The target is a DUF1643 domain-containing protein from Betaproteobacteria.

Target sequence: MFVDPLVAERTIFNEDRTHRFTLFRHWGDVDDFAVGISMNPSGASEDMGDRTVDGMCERARKHWGVGAYYQLNVMSIRATDSSDLAKASTLWLPENDEWIRRLAPKARLVVASWGNPGHESGRGAVVESILREVCDPARVFCFGKNKTGAPVHPLYQRFDAPLMPFFETP

Starting antibody Fv, with heavy (HC) and light (LC) chains each numbered sequentially: VH: QVQLVQSGAEVKKPGSSVKVSCKASGYDFDFDQISWVRQAPGQGLEWIGGIFPVVGAANYNAKFQGRVTITVDKSTTTAYMELSSLRSEDTAVYFCARRFSAGNESGMDVWGQGTTVTVSS VL: DIQMTQSPSSLSASVGDRVTITCKASQSIKKHLAWYQQKPGKAPKFLIYAASKLQSGVPDRFSGSGSGTDFTLTISSLQPEDFATYFCQQSFDYPLTFGQGTKLEIK

Here is the predicted structure of the unmutated complex.
């Protein structure tokens, strides 16, 4: 099985692969990328995709005109059930947040999409504070906001759904 | 050479609307924000809002929310700012500017020549 | 909104003088501060971003410093073309806001 060397290099897990900090994909200029920030990773890796990551890559390629995509998250634990996230260890949150600090400011645009679980866990607020610190607010977007103010998850959006500013003026 | 060229001066009655255009050339129009800034006679600079052309999403100073619409036409690389329900205090020079950013560092590095809007009865 | 307050509001100086203009933010804006020069009837001209980084083509007699709430623009030796109004602008939080301006006049 062949894995693109750059995808493998830029897709970052902890040692036992229980936590994924970054997932990288490219189809053009690898230094011209978008960043998506969701709740937490599921099955995708350097050699496996999933429906959500594939959809974000297609949006980035077709609608945002970038050459690459990083999937990041407010939590790095690989889990398929969001109810299990309340039990997750906080051990890896500092490294998760450091990857956001490193990559988000370099992106052409950042798309927030962590949903109500990100809001309810308090992780959305932490990541929002990081983005406000390290990014131009004008380059941070979302598909929309739930009643809680949380940015909606891309699974619930039409493929061609427009983006809106994440940081709205008061 | 990056250039922003704005539409000409306008004289308007209170209660009407004005739409100012800003034609961009010499750079990748989709990449950087276009901001709109106004300056009333003898006054300082006031940010109205901005648009990120690749996504077509605008944000606004809350002072103008509900009266201002900022749009782009990517095929002509032109941004527009429309201000409605005009009042005499909207008399100002209206500028468009390209706002570059690199990480959290930004600035309005290229400005249009300005469009004078006069609101009088 | 983050208020930007410039000092002085106006200032008279002679060619060759060293001039300092200050800008104070109502809360920390870290280094997210730009400076602009504006002559009458003209659009603002971009000088400095990130508090201290000179835009390409700006003469090196212009310099900026500061972090947090207090910022300074310095012109080390005034030239005739430097007589203008100067604005600071924060880009830390929306809405983007400008200082009220400092008018630099010939003595």
């Amino acid at each position: 099985m062949f894995v693109d060397p750059l995808v493998a290099e830029r897709t970052i897990f902890n040692e036992d692969r229980t936590h994924r900090f970054t997932l990288f994909r490219h189809w053009g200029d690898v230094d011209d990328f978008a960043v998506g920030i969701s709740m937490n990773p599921s099955g995708a890796s350097e050699d496996m995709g999933d429906r959500t990551v594939d959809g974000m890559c297609e949006r980035a390629r077709k609608h945002w005109g970038v050459g690459a995509y990083y999937q990041l998250n407010v939590m790095s634990i690989r889990a398929t059930d969001s109810s299990d996230l309340a039990k997750a260890s906080t051990l890896w949150l500092p490294e998760n947040d450091e990857w956001i600090r490193r990559l988000a400011p370099k992106a052409r645009l950042v798309v927030a999409s962590w949903g109500n679980p990100g809001h309810e866990s308090g992780r959305g607020a932490v990541v929002e504070s990081i983005l406000r610190e390290v990014c131009d607010p004008a380059r941070v977007f979302c598909f929309g906001k739930n009643k809680t103010g949380a940015p909606v998850h891309p699974l619930y959006q039409r493929f061609d759904a427009p983006l809106m500013p994440f940081f709205e003026t008061p | 050479q990056v250039q922003l060229v704005q539409s000409g001066a306008e004289v308007k009655k209170p209660g009407s609307s004005v739409k100012v255009s800003c034609k961009a050339s010499g750079y990748d129009f989709d990449f950087d924000q276009i901001s709109w800034v106004r300056q009333a006679p003898g006054q300082g600079l006031e940010w109205i809002g901005g648009i990120f052309p690749v996504v077509g999403a605008a944000n606004y100073n809350a002072k103008f929310q509900g009266r201002v619409t900022i749009t782009v036409d990517k095929s002509t690389t032109t941004a527009y700012m429309e201000l409605s329900s005009l009042r005499s205090e909207d008399t100002a020079v209206y500028f468009c500017a390209r706002r570059f950013s690199a990480g959290n560092e930004s600035g309005m590095d290229v400005w249009g020549q300005g469009t004078t809007v006069t609101v009088s009865s | 909104d983050i208020q930007m307050t410039q000092s002085p509001s106006s200032l008279s100086a002679s060619v060759g003088d060293r001039v300092t203009i200050t800008c104070k933010a109502s809360q920390s804006i870290k280094k997210h501060l730009a400076w602009y020069q504006q002559k009458p009837g003209k659009a603002p001209k971009f000088l400095i971003y990130a508090a201290s980084k000179l835009q390409s083509g700006v003469p090196d007699r212009f310099s900026g410093s500061g972090s947090g709430t207090d910022f300074t623009l310095t012109i080390s030796s005034l030239q005739p073309e430097d007589f203008a109004t100067y604005f600071c602008q924060q880009s830390f939080d929306y809405p983007l806001t400008f200082g009220q301006g400092t008018k630099l006049e010939i003595k």

Every structure and binding effect described here is computed, and none is measured.

Under HC S106→R, in CDR-H3, the predicted affinity of this binder moves sharply downward. The serine only grazes target D136, and with arginine the antibody cannot be placed reliably on the target. A positive charge near an aspartate looks attractive on paper, but a long side chain also needs room, which this position may lack. The starting design remains the parent sequence, the best so far and the basis for each comparison.

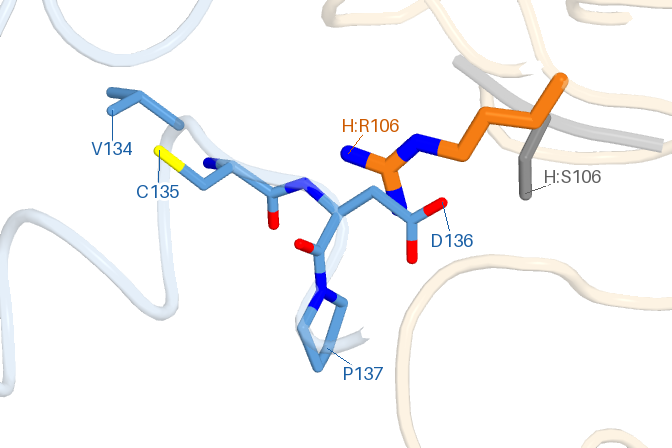
HC S106→R beside target V134, C135, D136 and P137, with the old side chain in gray, the new one in orange and target residues in blue. Throughout, dashed lines are the polar contacts of just the one model drawn; some don't hold up in repeat predictions, and the text doesn't count them.

By the model's reckoning, the HC G103→R variant is a much weaker binder than the parent sequence. This CDR-H3 glycine forms backbone-to-backbone hydrogen bonds with target P105 and D136, whereas the variant has no dependable binding mode. Glycine allows close approach and unusual backbone angles, and a side chain probably interferes with one or both.

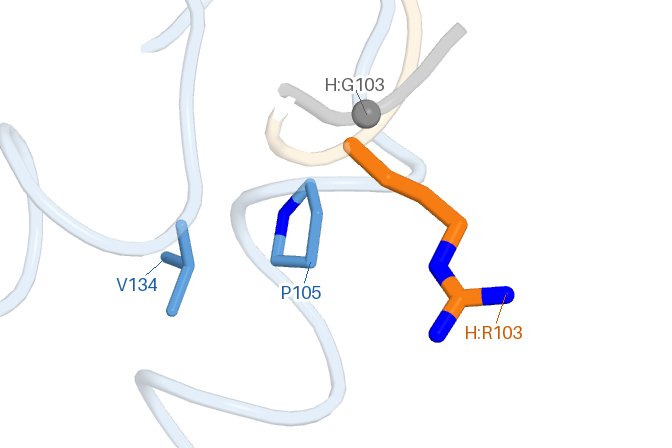
HC G103→R with target P105 and V134.

In the event of HC F31→K, in CDR-H1, affinity for the target will probably increase. The phenylalanine lies against target R108 while its backbone hydrogen-bonds to target R139. Lysine keeps the backbone bond and gives up the packing, so the contacts do not explain the gain. HC K31 enters the parent sequence.

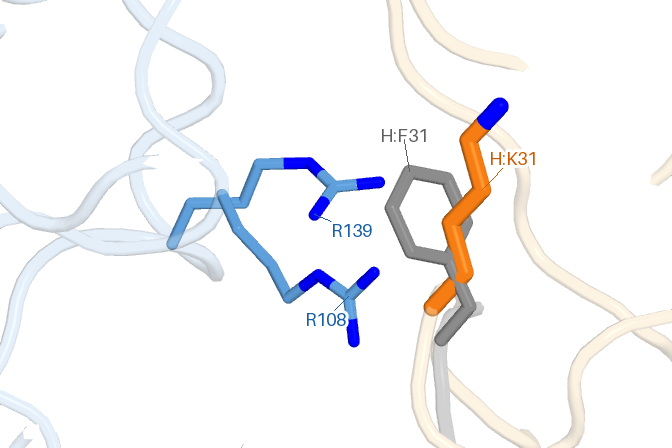
HC F31→K with target R108 and R139.

What the HC R99→V variant does to predicted binding, relative to the parent sequence, is reduce it greatly. The arginine, in CDR-H3, makes a salt bridge with target D136. Valine has neither the charge nor the reach to replace it, which may be why no convincing complex emerges. The arginine stays.

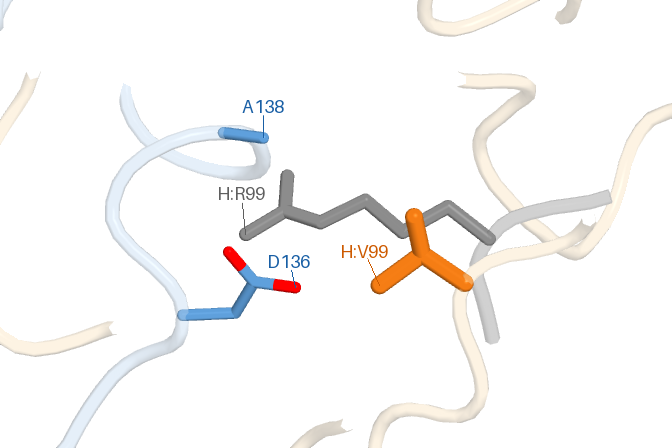
HC R99→V with target D136 and A138.

Under HC R99→S + LC D93→R, the computed affinity falls steeply. In the parent sequence, HC R99 pairs with target D136, and LC D93, in CDR-L3, pairs with target R132. This design removes the binder's half of both salt bridges, and its position on the target becomes uncertain. The valine result suggests that losing HC R99 could be enough, so we cannot judge the LC substitution from this pair. Neither is kept.

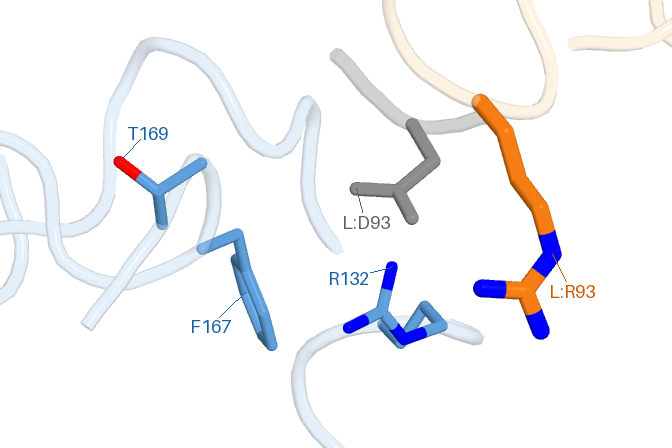
LC D93→R with target R132, F167 and T169.

By the model's reckoning, the HC S101→R variant binds far more weakly than the parent sequence. This CDR-H3 serine nestles against target D136 and R139 and hydrogen-bonds to both. With arginine, no trustworthy arrangement is found. A small hydroxyl can both donate and accept hydrogen bonds, which plausibly suits a tight space between an acid and a base.

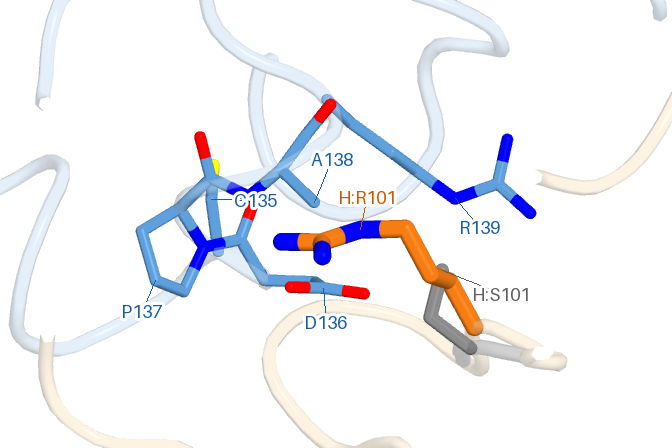
HC S101→R laid onto the pose of the parent sequence, with target C135 through R139.

In the event of HC G103→L, affinity will probably decrease a great deal. The glycine's backbone bonds to that of target D136 in the current parent sequence, while the leucine variant has no well-defined placement. Since a charged and a hydrophobic replacement fare alike, the likely trouble is bulk or altered loop geometry. Glycine is retained.

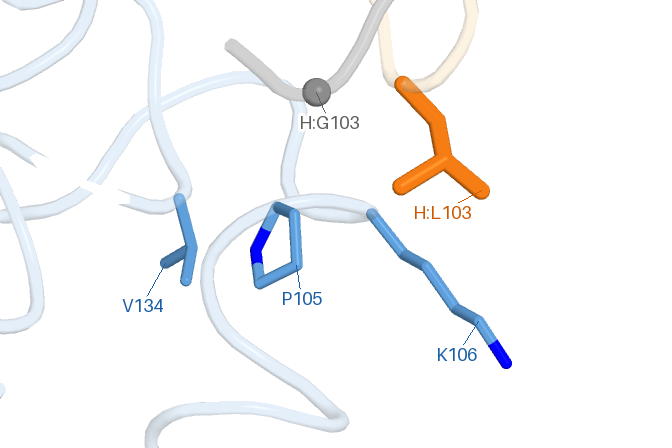
HC G103→L laid onto the pose of the parent sequence, with target P105, K106 and V134.

What HC N104→T does to modelled binding is reduce it. The asparagine, in CDR-H3, hydrogen-bonds to the backbone of target E133, pairs its own backbone with that of target V134, and rests against target E133, V134 and C135. Threonine merely brushes E133 and V134. Its shorter, branched side chain seems unable to reproduce the amide's fit. Elsewhere, HC S101 gains a backbone hydrogen bond to target R139 and LC Y94 meets target F167, but these do not make up the loss, and the asparagine stays.

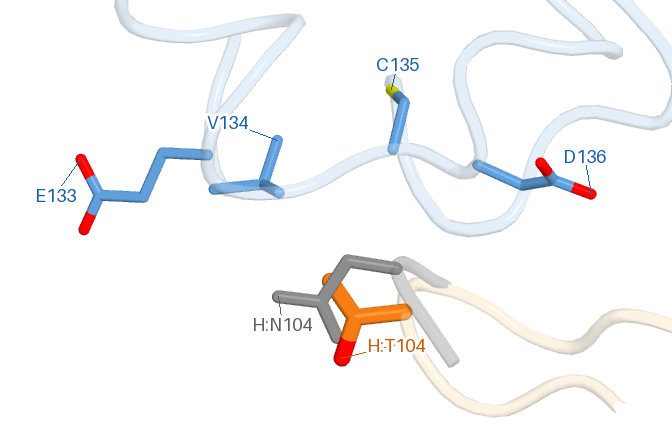
HC N104→T with target E133, V134, C135 and D136.

Under HC A57→T + HC R99→S, predicted affinity drops far below that of the parent sequence. HC A57, in CDR-H2, sits against target F141, and HC R99 supplies the salt bridge to target D136. The variant's structure is too uncertain for new contacts to be read. Every design lacking HC R99 has fared this way, so the missing arginine is the simplest explanation, and the effect of threonine stays unknown.

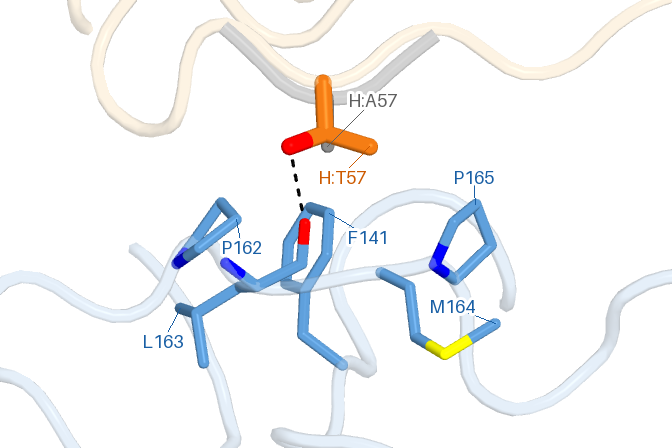
HC A57→T with target F141, L163, M164 and P165.

By the model's reckoning, the HC S101→K variant is a much weaker binder than the parent sequence. The hydroxyl that sits between target D136 and R139 is gone, and the antibody finds no settled position. Lysine could in principle pair with the aspartate, but it is probably too long, and it would bring a positive charge near the target's arginine.

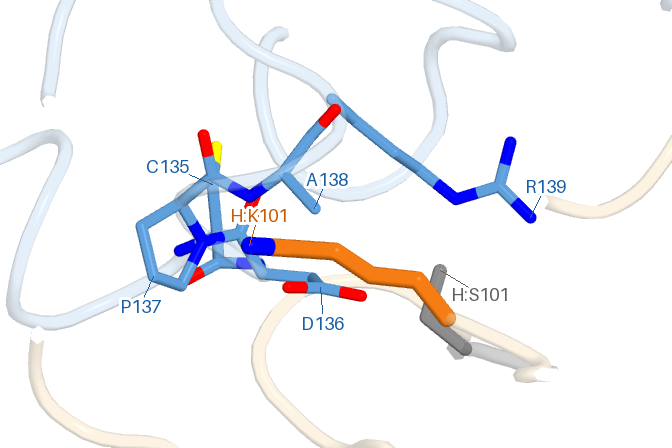
HC S101→K laid onto the pose of the parent sequence, with target C135 through R139.

In the event of HC Q33→G + HC S101→D, affinity is expected to decrease severely. HC Q33, in CDR-H1, has only a glancing contact with target A138, whereas HC S101 is closely engaged with target D136 and R139. The pair of substitutions yields no reliable complex and is set aside. An aspartate might be repelled by target D136, although the glycine could also contribute by loosening its loop.

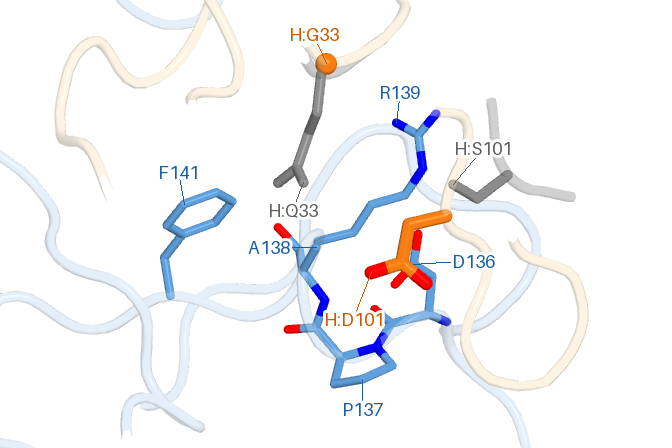
HC Q33→G + HC S101→D laid onto the pose of the parent sequence, with target D136, A138, R139 and F141.

What the HC V55→L variant does to predicted binding is reduce it greatly. This CDR-H2 valine rests on a hydrophobic patch formed by target F141 and L163. Leucine touches both and also reaches target W64, while HC F52 gains contact with target R108. These contacts do not account for the loss. Note that a larger hydrophobic side chain can touch more of the target and still give a poorer prediction. Valine stays.

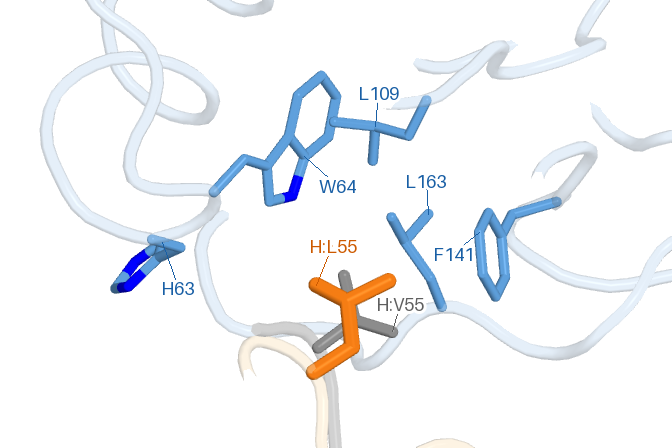
HC V55→L with target H63, W64, L109, F141 and L163.

Under HC S101→Q, the modelled affinity moves far downward. The serine's close fit with target D136 and R139 again gives way to an ill-defined complex. Glutamine is neutral and can form hydrogen bonds, so charge alone cannot explain the pattern here. Arginine, lysine, aspartate and glutamine are all larger than serine, which points to size as the shared problem.

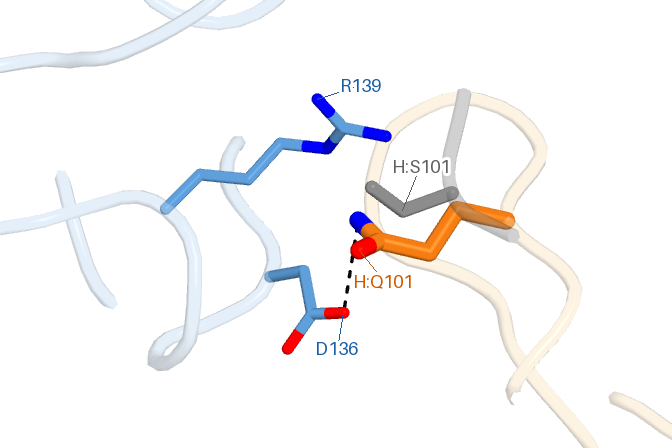
HC S101→Q with target D136 and R139.

By the model's reckoning, the LC H32→R variant is a stronger binder than the parent sequence. The histidine, in CDR-L1, scarcely reaches target R132 and E133. Arginine lies against E133 and hydrogen-bonds to the backbone of target R132, E133 and C135. Here a target helix ends and runs into a loop, and such helix ends typically expose carbonyl oxygens. A long, positively charged hydrogen-bond donor suits them, which probably explains the gain. LC R32 joins HC K31 in the parent sequence.

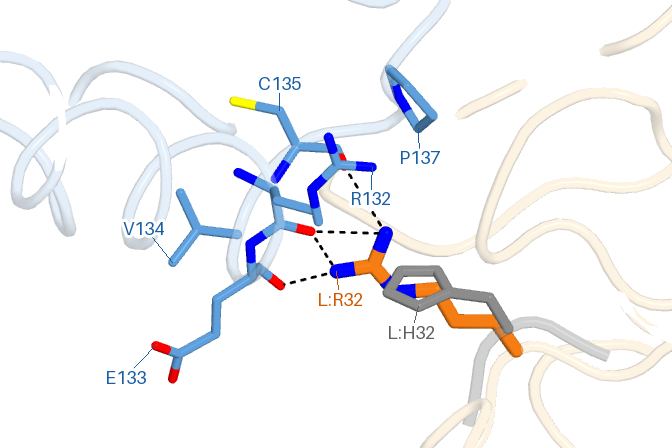
LC H32→R with target R132, E133, V134, C135 and P137.

In the event of HC Q33→T + HC E105→S, affinity for the target will probably decrease. In the updated parent sequence, HC Q33 packs against target A138, and threonine keeps only a trace of that contact. HC position 105, in CDR-H3, makes no lasting contact with the target before or after. HC F52 and HC S101 gain packing with target R139, as does HC N59 with target P165, but HC G103 loses its backbone bond to target P105. Either the looser fit at A138 or a shift in CDR-H3 could be responsible. The substitutions cannot be separated, and both are dropped.

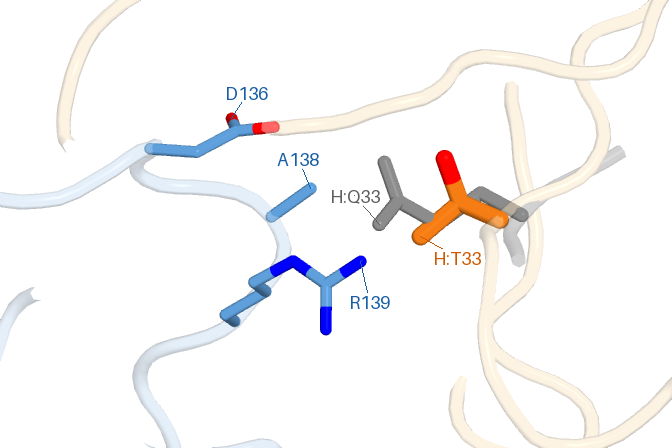
HC Q33→T with target D136, A138 and R139.

What the HC Q33→L + LC D93→R variant does to predicted binding, relative to the parent sequence, is improve it. Leucine keeps the packing with target A138, offering a nonpolar partner to its methyl group. LC R93 trades the salt bridge with target R132 for one with target E168 and lies against both residues, despite sharing the charge of R132. Nearby, LC F92 gains packing and a backbone hydrogen bond with target R132, and LC Y94 gains a backbone hydrogen bond to target E168, while LC R32 loses its packing against target E133.

The new CDR-L3 contacts may outweigh the repulsion, but neither substitution is tested alone, so the credit belongs to the pair and both are carried forward. The result also supports the inference that the earlier design containing LC R93 suffers from losing HC R99.

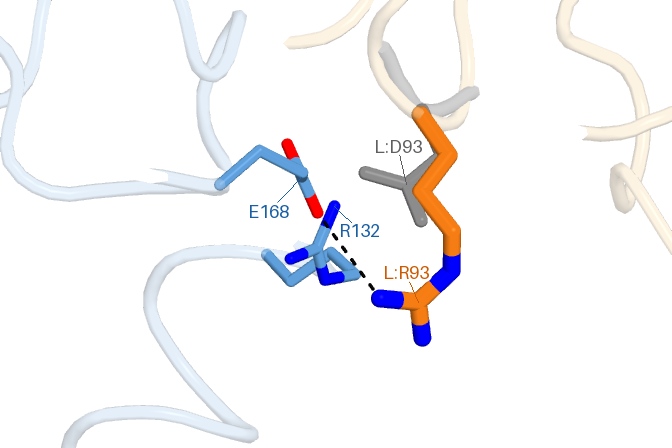
LC D93→R with target R132 and E168.

The best design overall is HC F31→K + HC Q33→L + LC H32→R + LC D93→R. It is predicted to bind far better than the starting design, and its interface is modelled with confidence.

Final sequence: VH: QVQLVQSGAEVKKPGSSVKVSCKASGYDFDKDLISWVRQAPGQGLEWIGGIFPVVGAANYNAKFQGRVTITVDKSTTTAYMELSSLRSEDTAVYFCARRFSAGNESGMDVWGQGTTVTVSS VL: DIQMTQSPSSLSASVGDRVTITCKASQSIKKRLAWYQQKPGKAPKFLIYAASKLQSGVPDRFSGSGSGTDFTLTISSLQPEDFATYFCQQSFRYPLTFGQGTKLEIK

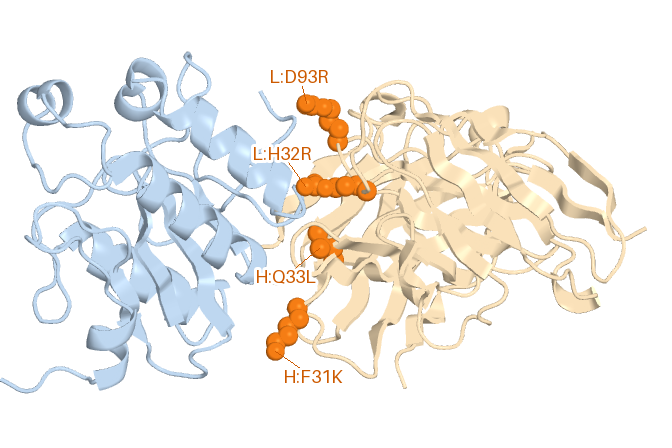
The whole final complex, with the target in pale blue, the binder in pale orange and the side chains that differ from the start as orange spheres.

The predictions favor a binder that holds the target's stretch from R132 to R139, mainly through CDR-H3. That means arginine at HC 99 to pair with target D136, a small serine at HC 101 between target D136 and R139, glycine at HC 103 for close backbone pairing, and asparagine at HC 104 for the backbone of target E133 and V134. Arginine at LC 32 adds hydrogen bonds to the same helix end.

Around this core, they favor valine over leucine at HC 55, against target F141 and L163, and lysine over phenylalanine at HC 31. Leucine at HC 33, on target A138, is favored together with arginine at LC 93, facing target E168. The modelled interface also includes a salt bridge from HC D32 to target R139 and packing by HC F52, HC V54, HC A57 and LC Y94, though no design isolates their contributions. What the predictions discourage is removing the arginine at HC 99, replacing the amide at HC 104 with threonine, and adding bulk at HC 55, 101, 103 or 106, even where a nearby charge or hydrophobic surface seems to invite it.